The target is the ATPase subunit of an ABC-type multidrug transport system from Arthrobacter, possibly just one domain of it.

Target sequence: MPASTSFEASIEIDSVTAGYRQGTPVLDGLSLSMNEPGLYRVAGSNGSGKSTLLELISGFLQPWAGSVRLCGIDASSPDARHVRSVCRTTPALYPSMTVHDHLALAARSRQVGPEAGLARLAKYGLKDWVEQPVSMLSTGNIRKLWLLMCTVADTPVVAIDEPFNGMDVRGIEALIDELGDWAQHKVVVLISHTIPEQLTVRHSFVFKEEGAIA

Starting minibinder: MVEEVIQKIRKKVEEKMKKATEEEIEVLIEYARDALEFYEEKNPGKKLTIAEFLGFLIPAAVIFLQSTSAVNKELAEEFLEVLKDLYKEYS

The two are predicted to dock like this:
């Protein structure tokens, strides 16, 4: 374990075949590499393999063939949880718990300090809601809290699915700022229909109907 | 009481989740312990029942499993079913 050096941020997908029903792959022999810090856009039509790529990076989906490695760690290994942050589109929140409690629970589960993410609440315009139950939040504020929870740990790989949908202007501005900062030292995968003009994308992968990339 | 709930969870997980490695099981158990201790700390002075602990843990586990990606989807679903079966048993 390199105590004085950080892992180089990377995602390596090597000849991956994957899907949900035997014999009908969504991705078939896919290889791609994200081996430099930066923002990587993933786009394409619904059903084209975008979500399947996210689930491979998350370790939720194990490939039938090939491998997915994050910072050299197999994405299917429990150890990969320490190097990735994955934010899926649909929030999973506990309506009766406060904003503060959600962040504290997320921080605890990621083994980071109990105050992790609190400074970011102000950036996203959630400071006044810290002690409010999630049931009192707007849809936009719920999405902001979910993003903060999923990214509460500082990890070299970040993958975010459609974070701008339904987010208010304050949240969009805060996320643009954070993505810009993260891209300087992380591999950031952004699945998004649109990319704000302020963001510099290192590379775009556009998925075709058969899971092929152009 | 947290450890009593954890032992019930561990027993059922070991019986039902045959494809999980020892490492994967311990990650799930660690999370469950952390979540139950968090819940107990937020309810000082209350005598929480096993059903109350499990009723909190099920949605907390959904959050954990979707936000940390500690295990694959099949194991995550099996773990949730274990928790739900225990909840029915004690509620």
């Amino acid at each position: 374990m390199p105590a004085s050096t950080s892992f180089e941020a990377s995602i390596e997908i090597d000849s991956v075949t994957a899907g949900y029903r035997q014999g009908t792959p969504v991705l078939d022999g896919l290889s791609l590499s994200m081996n430099e810090p930066g923002l990587y856009r993933v786009a394409g039509s619904n059903g084209s393999g975008k979500s399947t790529l996210l689930e491979l990076i998350s370790g939720f989906l194990q490939p039938w063939a090939g491998s997915v490695r994050l910072c050299g760690i197999d994405a299917s290994s429990p150890d990969a949880r320490h190097v990735r942050s994955v934010c899926r589109t649909t929030p999973a929140l506990y309506p009766s718990m406060t904003v503060h409690d959600h962040l504290a629970l997320a921080a605890r589960s990621r083994q980071v300090g109990p105050e992790a993410g609190l400074a970011r609440l102000a950036k996203y315009g959630l400071k006044d809601w810290v002690e409010q139950p999630v049931s009192m939040l707007s849809t936009g504020n719920i999405r902001k809290l979910w993003l903060l929870m999923c990214t509460v740990a500082d990890t070299p790989v970040v993958a975010i699915d459609e974070p701008f949908n339904g987010m208010d202007v304050r949240g969009i501005e805060a996320l643009i700022d954070e993505l810009g900062d993260w891209a300087q030292h992380k591999v950031v995968v952004l699945i998004s229909h649109t990319i704000p003009e302020q963001l510099t994308v290192r590379h775009s992968f556009v998925f075709k109907e058969e899971g092929a990339i152009a | 009481m947290v450890e009593e709930v954890i032992q019930k969870i561990r027993k059922k997980v070991e019986e039902k989740m045959k494809k999980a490695t020892e490492e994967e099981i311990e990650v799930l158990i660690e999370y469950a312990r952390d979540a139950l201790e968090f819940y107990e700390e937020k309810n000082p002075g209350k005598k929480l029942t096993i059903a109350e602990f499990l009723g909190f843990l099920i949605p907390a586990a959904v959050i954990f499993l979707q936000s940390t990606s500690a295990v694959n989807k099949e194991l995550a679903e099996e773990f949730l079913e274990v928790l739900k079966d225990l909840y029915k048993e004690y509620s």

All structures and outcomes here are computed predictions, and none has been checked by experiment.

The first variant puts Asp34→Ile and Lys73→Arg on the binder, and predicted binding goes up against the parent, meaning the best design so far. In helix 2, Asp34 lies against the target's Arg108, whereas isoleucine covers both Arg108 and Ser109. In helix 4, Arg73 keeps the lysine's packing and backbone hydrogen bond with target Phe60 and adds a salt bridge to Glu55. Nearby, binder Phe64 picks up target Leu105, while binder Glu37 loses its salt bridge to Arg108. Either the broader nonpolar contact or the new charge pair could account for the gain. Both mutations are carried forward.

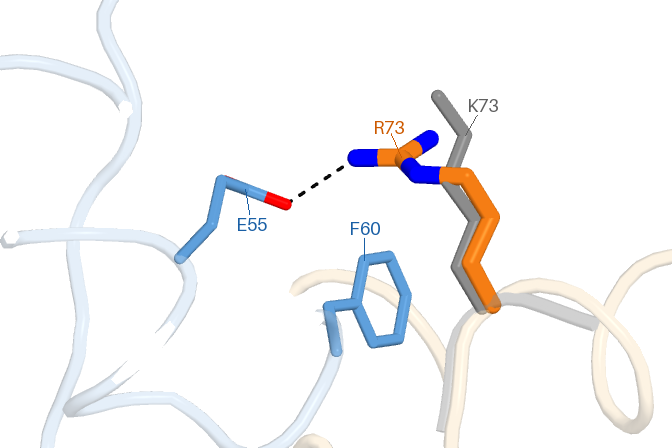
Lys73→Arg beside target Glu55 and Phe60, with the old side chain in gray, the new one in orange and target residues in blue. Dashes in these pictures mark polar contacts in a single prediction; the description keeps to bonds found in a majority of the models.

Once Asn72→Thr is in the binder, affinity is expected to be about the same. This residue sits in the loop before helix 4, and threonine rests on the target's Gln62 much as asparagine does. One small polar side chain seems to serve as well as the other, and the parent stays.

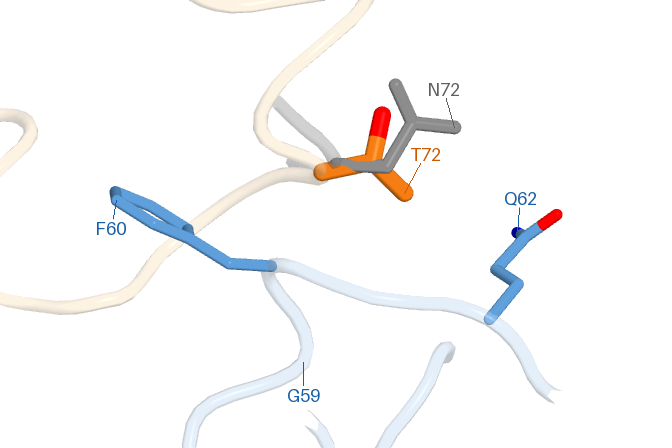
Asn72→Thr with target Gly59, Phe60 and Gln62.

The binder substitution Phe56→Leu is predicted to underperform the parent. From helix 3, the phenylalanine ring lies against the target's Tyr94 and Met97, but leucine only grazes Tyr94. Binder Tyr39 gains a contact with Met97, apparently without making up the loss. Leucine is hydrophobic too, so what is missing is probably the reach and flat face of the ring. Phe56 is retained.

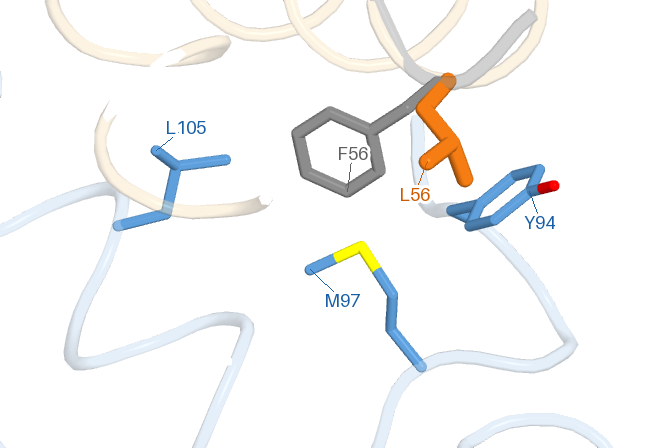
Phe56→Leu with target Tyr94, Met97 and Leu105.

With Phe38→Thr and Leu65→Glu on the binder, modelled binding goes down. Phe38, in helix 2, spreads across Asp101, Ala104, Leu105 and Arg108 on a target helix. Threonine keeps only the packing on Leu105, though it also hydrogen bonds to Arg108. In helix 3, glutamate settles against target Phe60, which Leu65 hardly reaches. The shrunken footprint at 38 is a plausible cause, but so is a charge placed against an aromatic ring, and this pair cannot separate them. Neither mutation is kept.

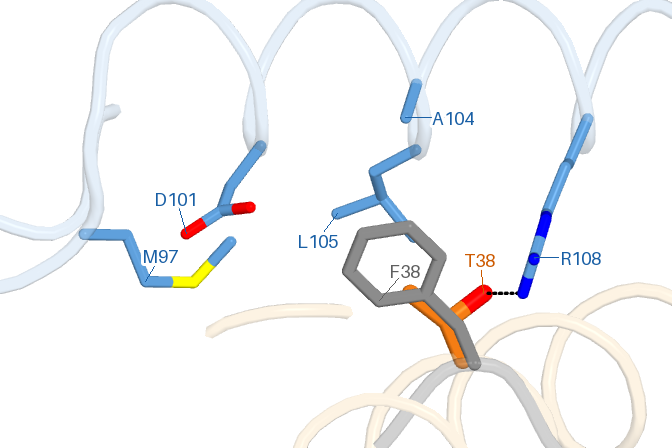
Phe38→Thr with target Met97, Asp101, Ala104, Leu105 and Arg108.

Once the binder carries Gln66→Pro and Val71→Glu, predicted affinity is far lower. In the parent, Gln66 in helix 3 makes a backbone hydrogen bond to the target's Arg88 and leans on Trp146, while Val71 in the loop just brushes Gly59 and Phe60. The variant cannot be placed reliably on the target, so there are no new contacts to interpret. Proline lacks an amide hydrogen and could distort the end of the helix, although the new charge at 71 may also contribute. Both are dropped.

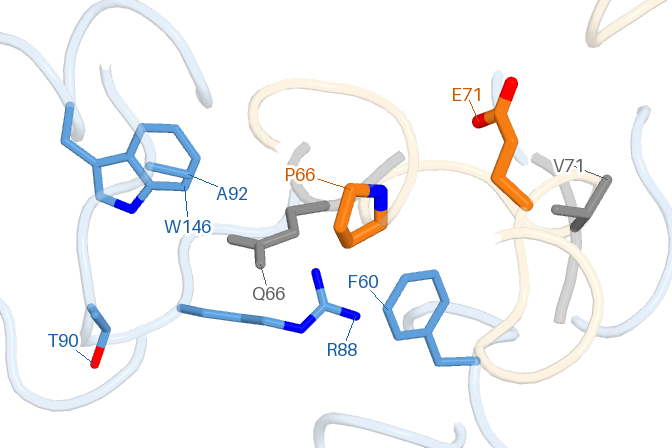
Gln66→Pro and Val71→Glu, laid onto the parent's pose, with target Phe60, Arg88, Thr90, Ala92 and Trp146.

The pair Tyr31→Arg and Gly55→Phe is predicted to match the parent. Binder Tyr31, in helix 2, only skims the target's Arg81 and Ser109, and arginine there brings a like charge close to Arg81. Gly55, in helix 3, is at the fringe of target Tyr94, and the added ring finds no lasting partner. Binder Phe64 also slips off Leu105 and Ser109. These contacts would suggest a penalty, so they do not explain the even result. The parent is unchanged.

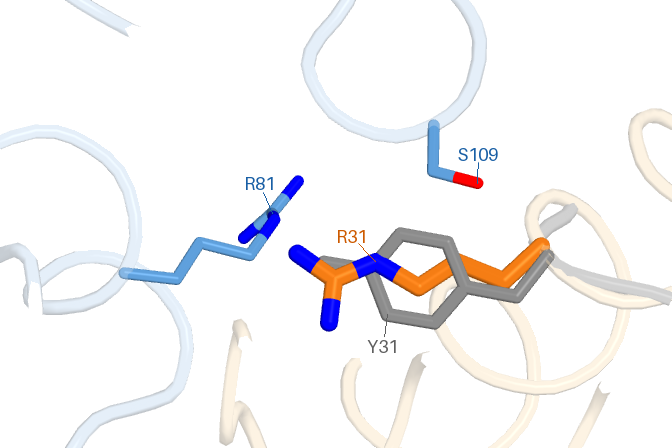
Tyr31→Arg with target Arg81 and Ser109.

Tyr31→Asp and Thr68→Asp on the binder leave computed binding flat. Asp31 forms a salt bridge with the target's Arg81. In the loop, Asp68 keeps the threonine's packing on Arg110, pairs with both Arg81 and Arg110, and adds a backbone hydrogen bond to Arg81. Smaller contacts shift too, with binder Val27 leaving Arg81 and binder Ser69 leaving Ser58. The charges are complementary, but exposed salt bridges often do little more than repay the cost of displacing water, which may be the case here. Neither aspartate is kept.

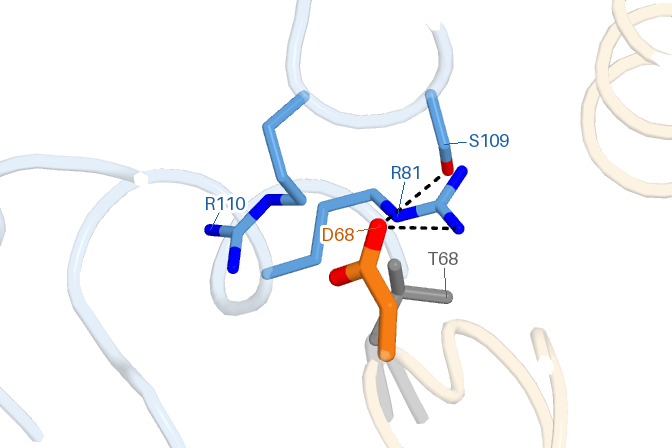
Thr68→Asp with target Arg81, Ser109 and Arg110.

Once Ser67→Met is in the binder, affinity is predicted to be higher. Serine, at the end of helix 3, scarcely reaches the target's Val86, Arg110 and Cys150. Methionine extends far enough to nestle against Ala106, Arg110, Met149 and Cys150. Alongside it, binder Gln66 gains contacts with Phe60 and Ala92, and binder Tyr31 hydrogen bonds to Arg81. This is a single mutation, so the credit is its own, most likely because a flexible, nonpolar side chain fills a largely hydrophobic recess that serine leaves open. Met67 joins the parent.

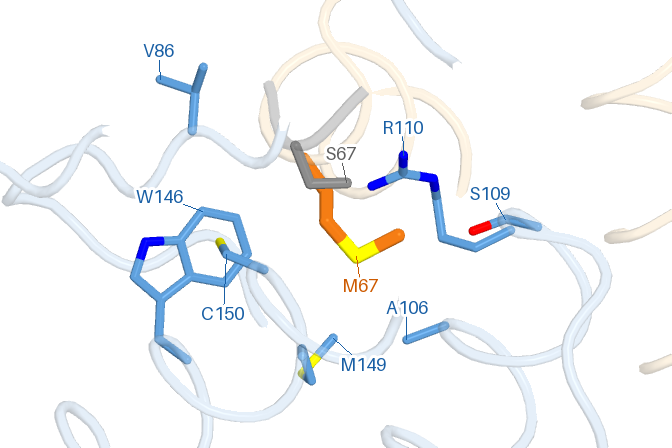
Ser67→Met with target Val86, Ala106, Ser109, Arg110, Trp146, Met149 and Cys150.

The binder substitutions Glu24→Asp and Phe38→Gln, both in helix 2, come out level with the parent in the prediction. The shorter aspartate mostly withdraws from the target's Pro78. Glutamine still lies along Ala104, Leu105 and Arg108, and it hydrogen bonds to the backbone of Asp101 and Leu105. Binder Ile63 gains a contact with Leu105 as binder Phe64 loses its hold there and on Ser109. Position 38 therefore need not be aromatic. Glutamine may compensate by preserving most of the coverage, which threonine does not. The parent stays.

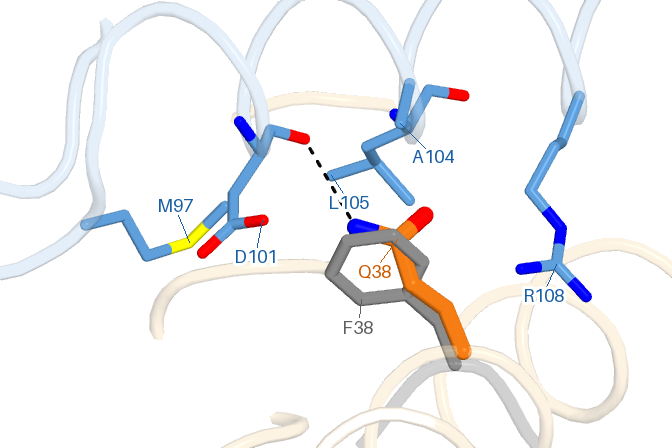
Phe38→Gln with target Met97, Asp101, Ala104, Leu105 and Arg108.

Asn72→Thr, now on the binder containing Met67, leaves predicted binding flat. In this parent the asparagine both touches and hydrogen bonds to the target's Gln62, whereas threonine makes only glancing contact with Gly59, Phe60 and Gln62. The hydrogen bond from binder Tyr31 to Arg81 also disappears. Neither bond seems to be worth much, and Asn72 remains.

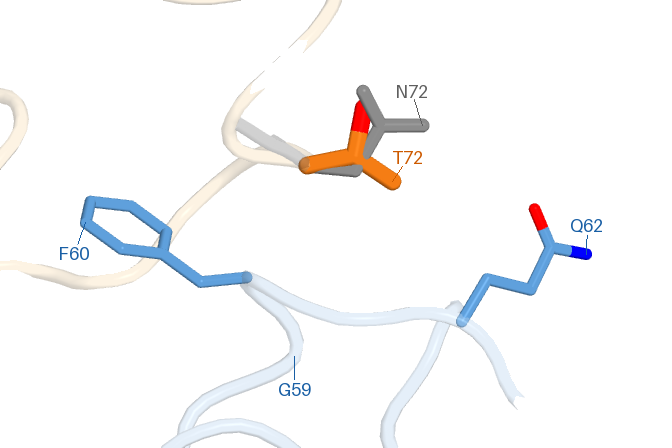
Asn72→Thr in the Met67 background, with target Gly59, Phe60 and Gln62.

Once Val27→Ala and Arg73→Leu are in the binder, expected affinity is essentially unchanged. Valine in helix 2 rests on the target's Arg81, while alanine is almost out of reach of it and of Pro78. Leu73 gives up the salt bridge to Glu55 but keeps the packing and backbone hydrogen bond with Phe60. It also removes a positive charge from near target Arg88, which may offset the lost pairing. This cautions against crediting the first variant's gain to that salt bridge alone. The parent keeps Val27 and Arg73.

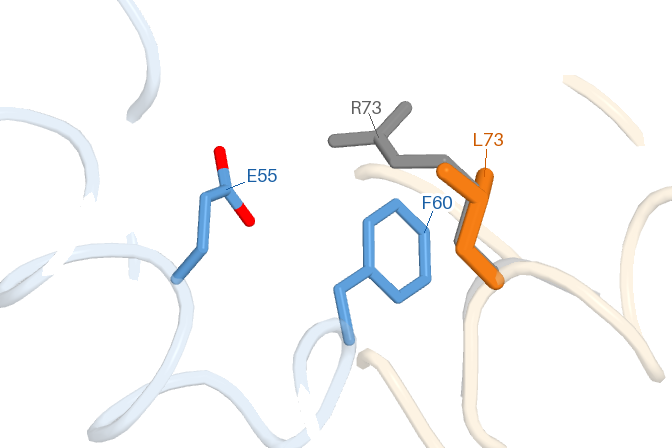
Arg73→Leu with target Glu55 and Phe60.

Together, Leu65→Phe and Ser69→Pro are predicted to outperform the parent. Binder Leu65 has only a faint contact with the target's Phe60, while Phe65 makes a backbone hydrogen bond to Arg88. In the loop, Pro69 loses the serine's hydrogen bond to Arg88, but it keeps the backbone bond to Arg84 and the packing on Ser58, and it reaches Phe60 as well. Binder Ala76 also closes onto Phe60, as binder Gln66 leaves it. Proline may stiffen the loop in a shape that fits, and the new ring may act indirectly by settling the backbone, but neither mutation is tested alone. Both are carried forward.

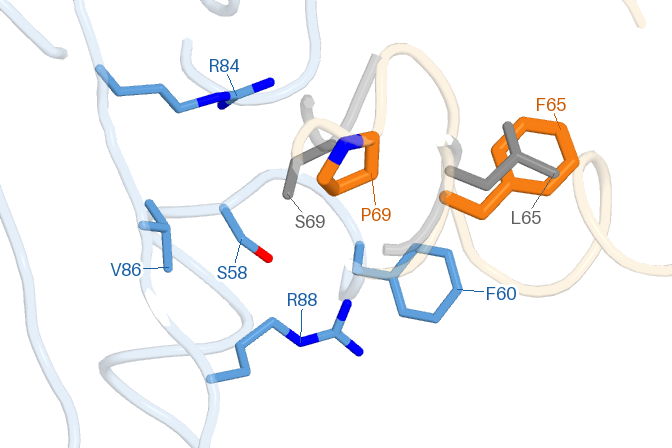
Ser69→Pro and Leu65→Phe with target Ser58, Phe60, Arg84, Val86 and Arg88.

With Pro59→Ile and Ile63→Lys in the binder's helix 3, modelled binding drops sharply. Ile59 sits on the target's Tyr94 as the proline does. Lys63 keeps the isoleucine's contacts with Ala92 and Leu93, extends to Tyr94 and hydrogen bonds to the backbone of Leu93. Binder Gln66, however, loses its backbone bond to Arg88. Pressing a charge into this nonpolar patch is probably costly despite the added contacts, and removing the proline could also reshape the helix. Both mutations are discarded.

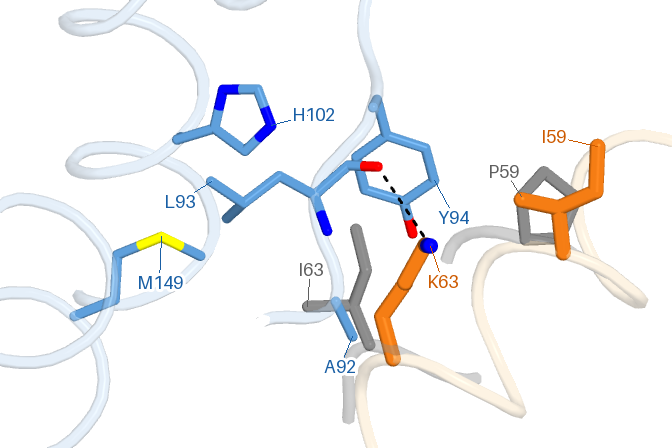
Ile63→Lys and Pro59→Ile with target Ala92, Leu93, Tyr94, His102 and Met149.

Once Glu30→Ala is in the binder, affinity is predicted to stay where it is. The glutamate, in helix 2, only flanks the target's Gln111, and alanine makes no persistent contact. The position appears to be peripheral, and the parent is kept.

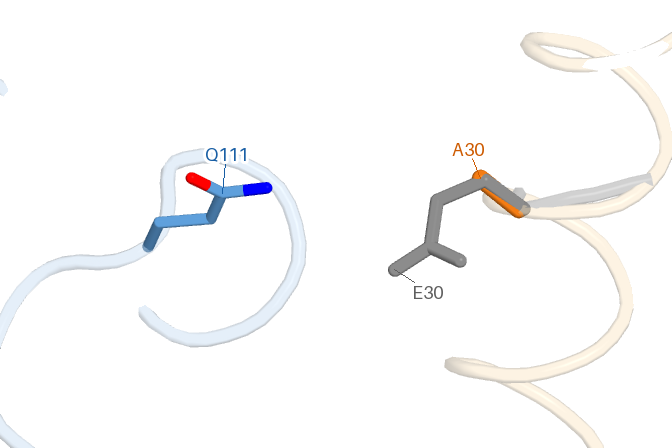
Glu30→Ala with target Gln111.

The binder substitution Ile63→Arg is predicted to fall short of the parent. Like lysine, arginine retains the target's Ala92 and Leu93, reaches Tyr94 and hydrogen bonds to the Leu93 backbone. Meanwhile, binder Phe56 loses Met97, Gln66 loses Trp146, and Phe38 trades Ala104 for Met97. Here the change at 63 is isolated, supporting the inference that a long, charged side chain suits this patch poorly and unsettles its neighbours. It does not tell us whether the larger earlier drop comes from lysine or from the accompanying change at 59. Ile63 stays.

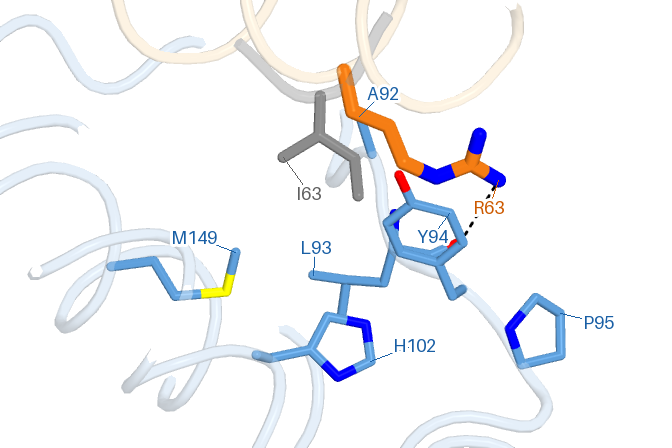
Ile63→Arg with target Ala92, Leu93, Tyr94, Pro95, His102 and Met149.

The best design overall combines Asp34→Ile, Leu65→Phe, Ser67→Met, Ser69→Pro and Lys73→Arg. It is predicted to bind far better than the starting design, with a confidently modelled interface.

Final sequence: MVEEVIQKIRKKVEEKMKKATEEEIEVLIEYARIALEFYEEKNPGKKLTIAEFLGFLIPAAVIFFQMTPAVNRELAEEFLEVLKDLYKEYS

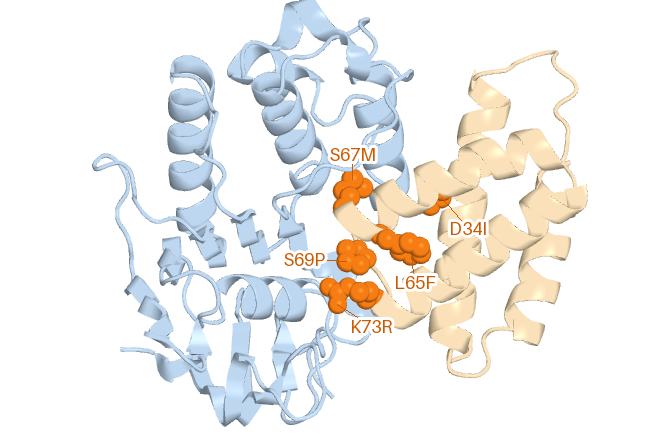
The final complex, with the target in pale blue, the binder in pale orange and the side chains that differ from the start as orange spheres.

For this target, the predictions favor well-fitted nonpolar side chains along the binder's helix 3. The clearest cases are an aromatic ring at 56 against target Tyr94 and Met97, isoleucine at 63 on Ala92 and Leu93, and methionine at 67, which in the final design lies among Ala106, Trp146, Met149 and Cys150. They also favor Phe65 and Pro69 as a pair, in a stretch where the backbone at 65 and 66 bonds to target Arg88, and at 69 to Arg84.

On helix 2, the preferred arrangement has isoleucine at 34 against target Arg108 and Ser109, though it is tested only together with Arg73, and a residue at 38 long enough to cover Ala104, Leu105 and Arg108, whether phenylalanine or glutamine. At 73, every side chain tried preserves the packing and backbone bond with target Phe60, and the charge looks optional. Binder positions 24, 27, 30, 31, 55, 68 and 72 tolerate the changes tried, and extra salt bridges to target Arg81 and Arg110 bring no predicted gain.

The predictions argue against shrinking Phe56 or putting a positive charge at 63. They also disfavor Thr38 with Glu65, and strongly disfavor Pro66 with Glu71 and Ile59 with Lys63, without settling how the blame divides within each pair.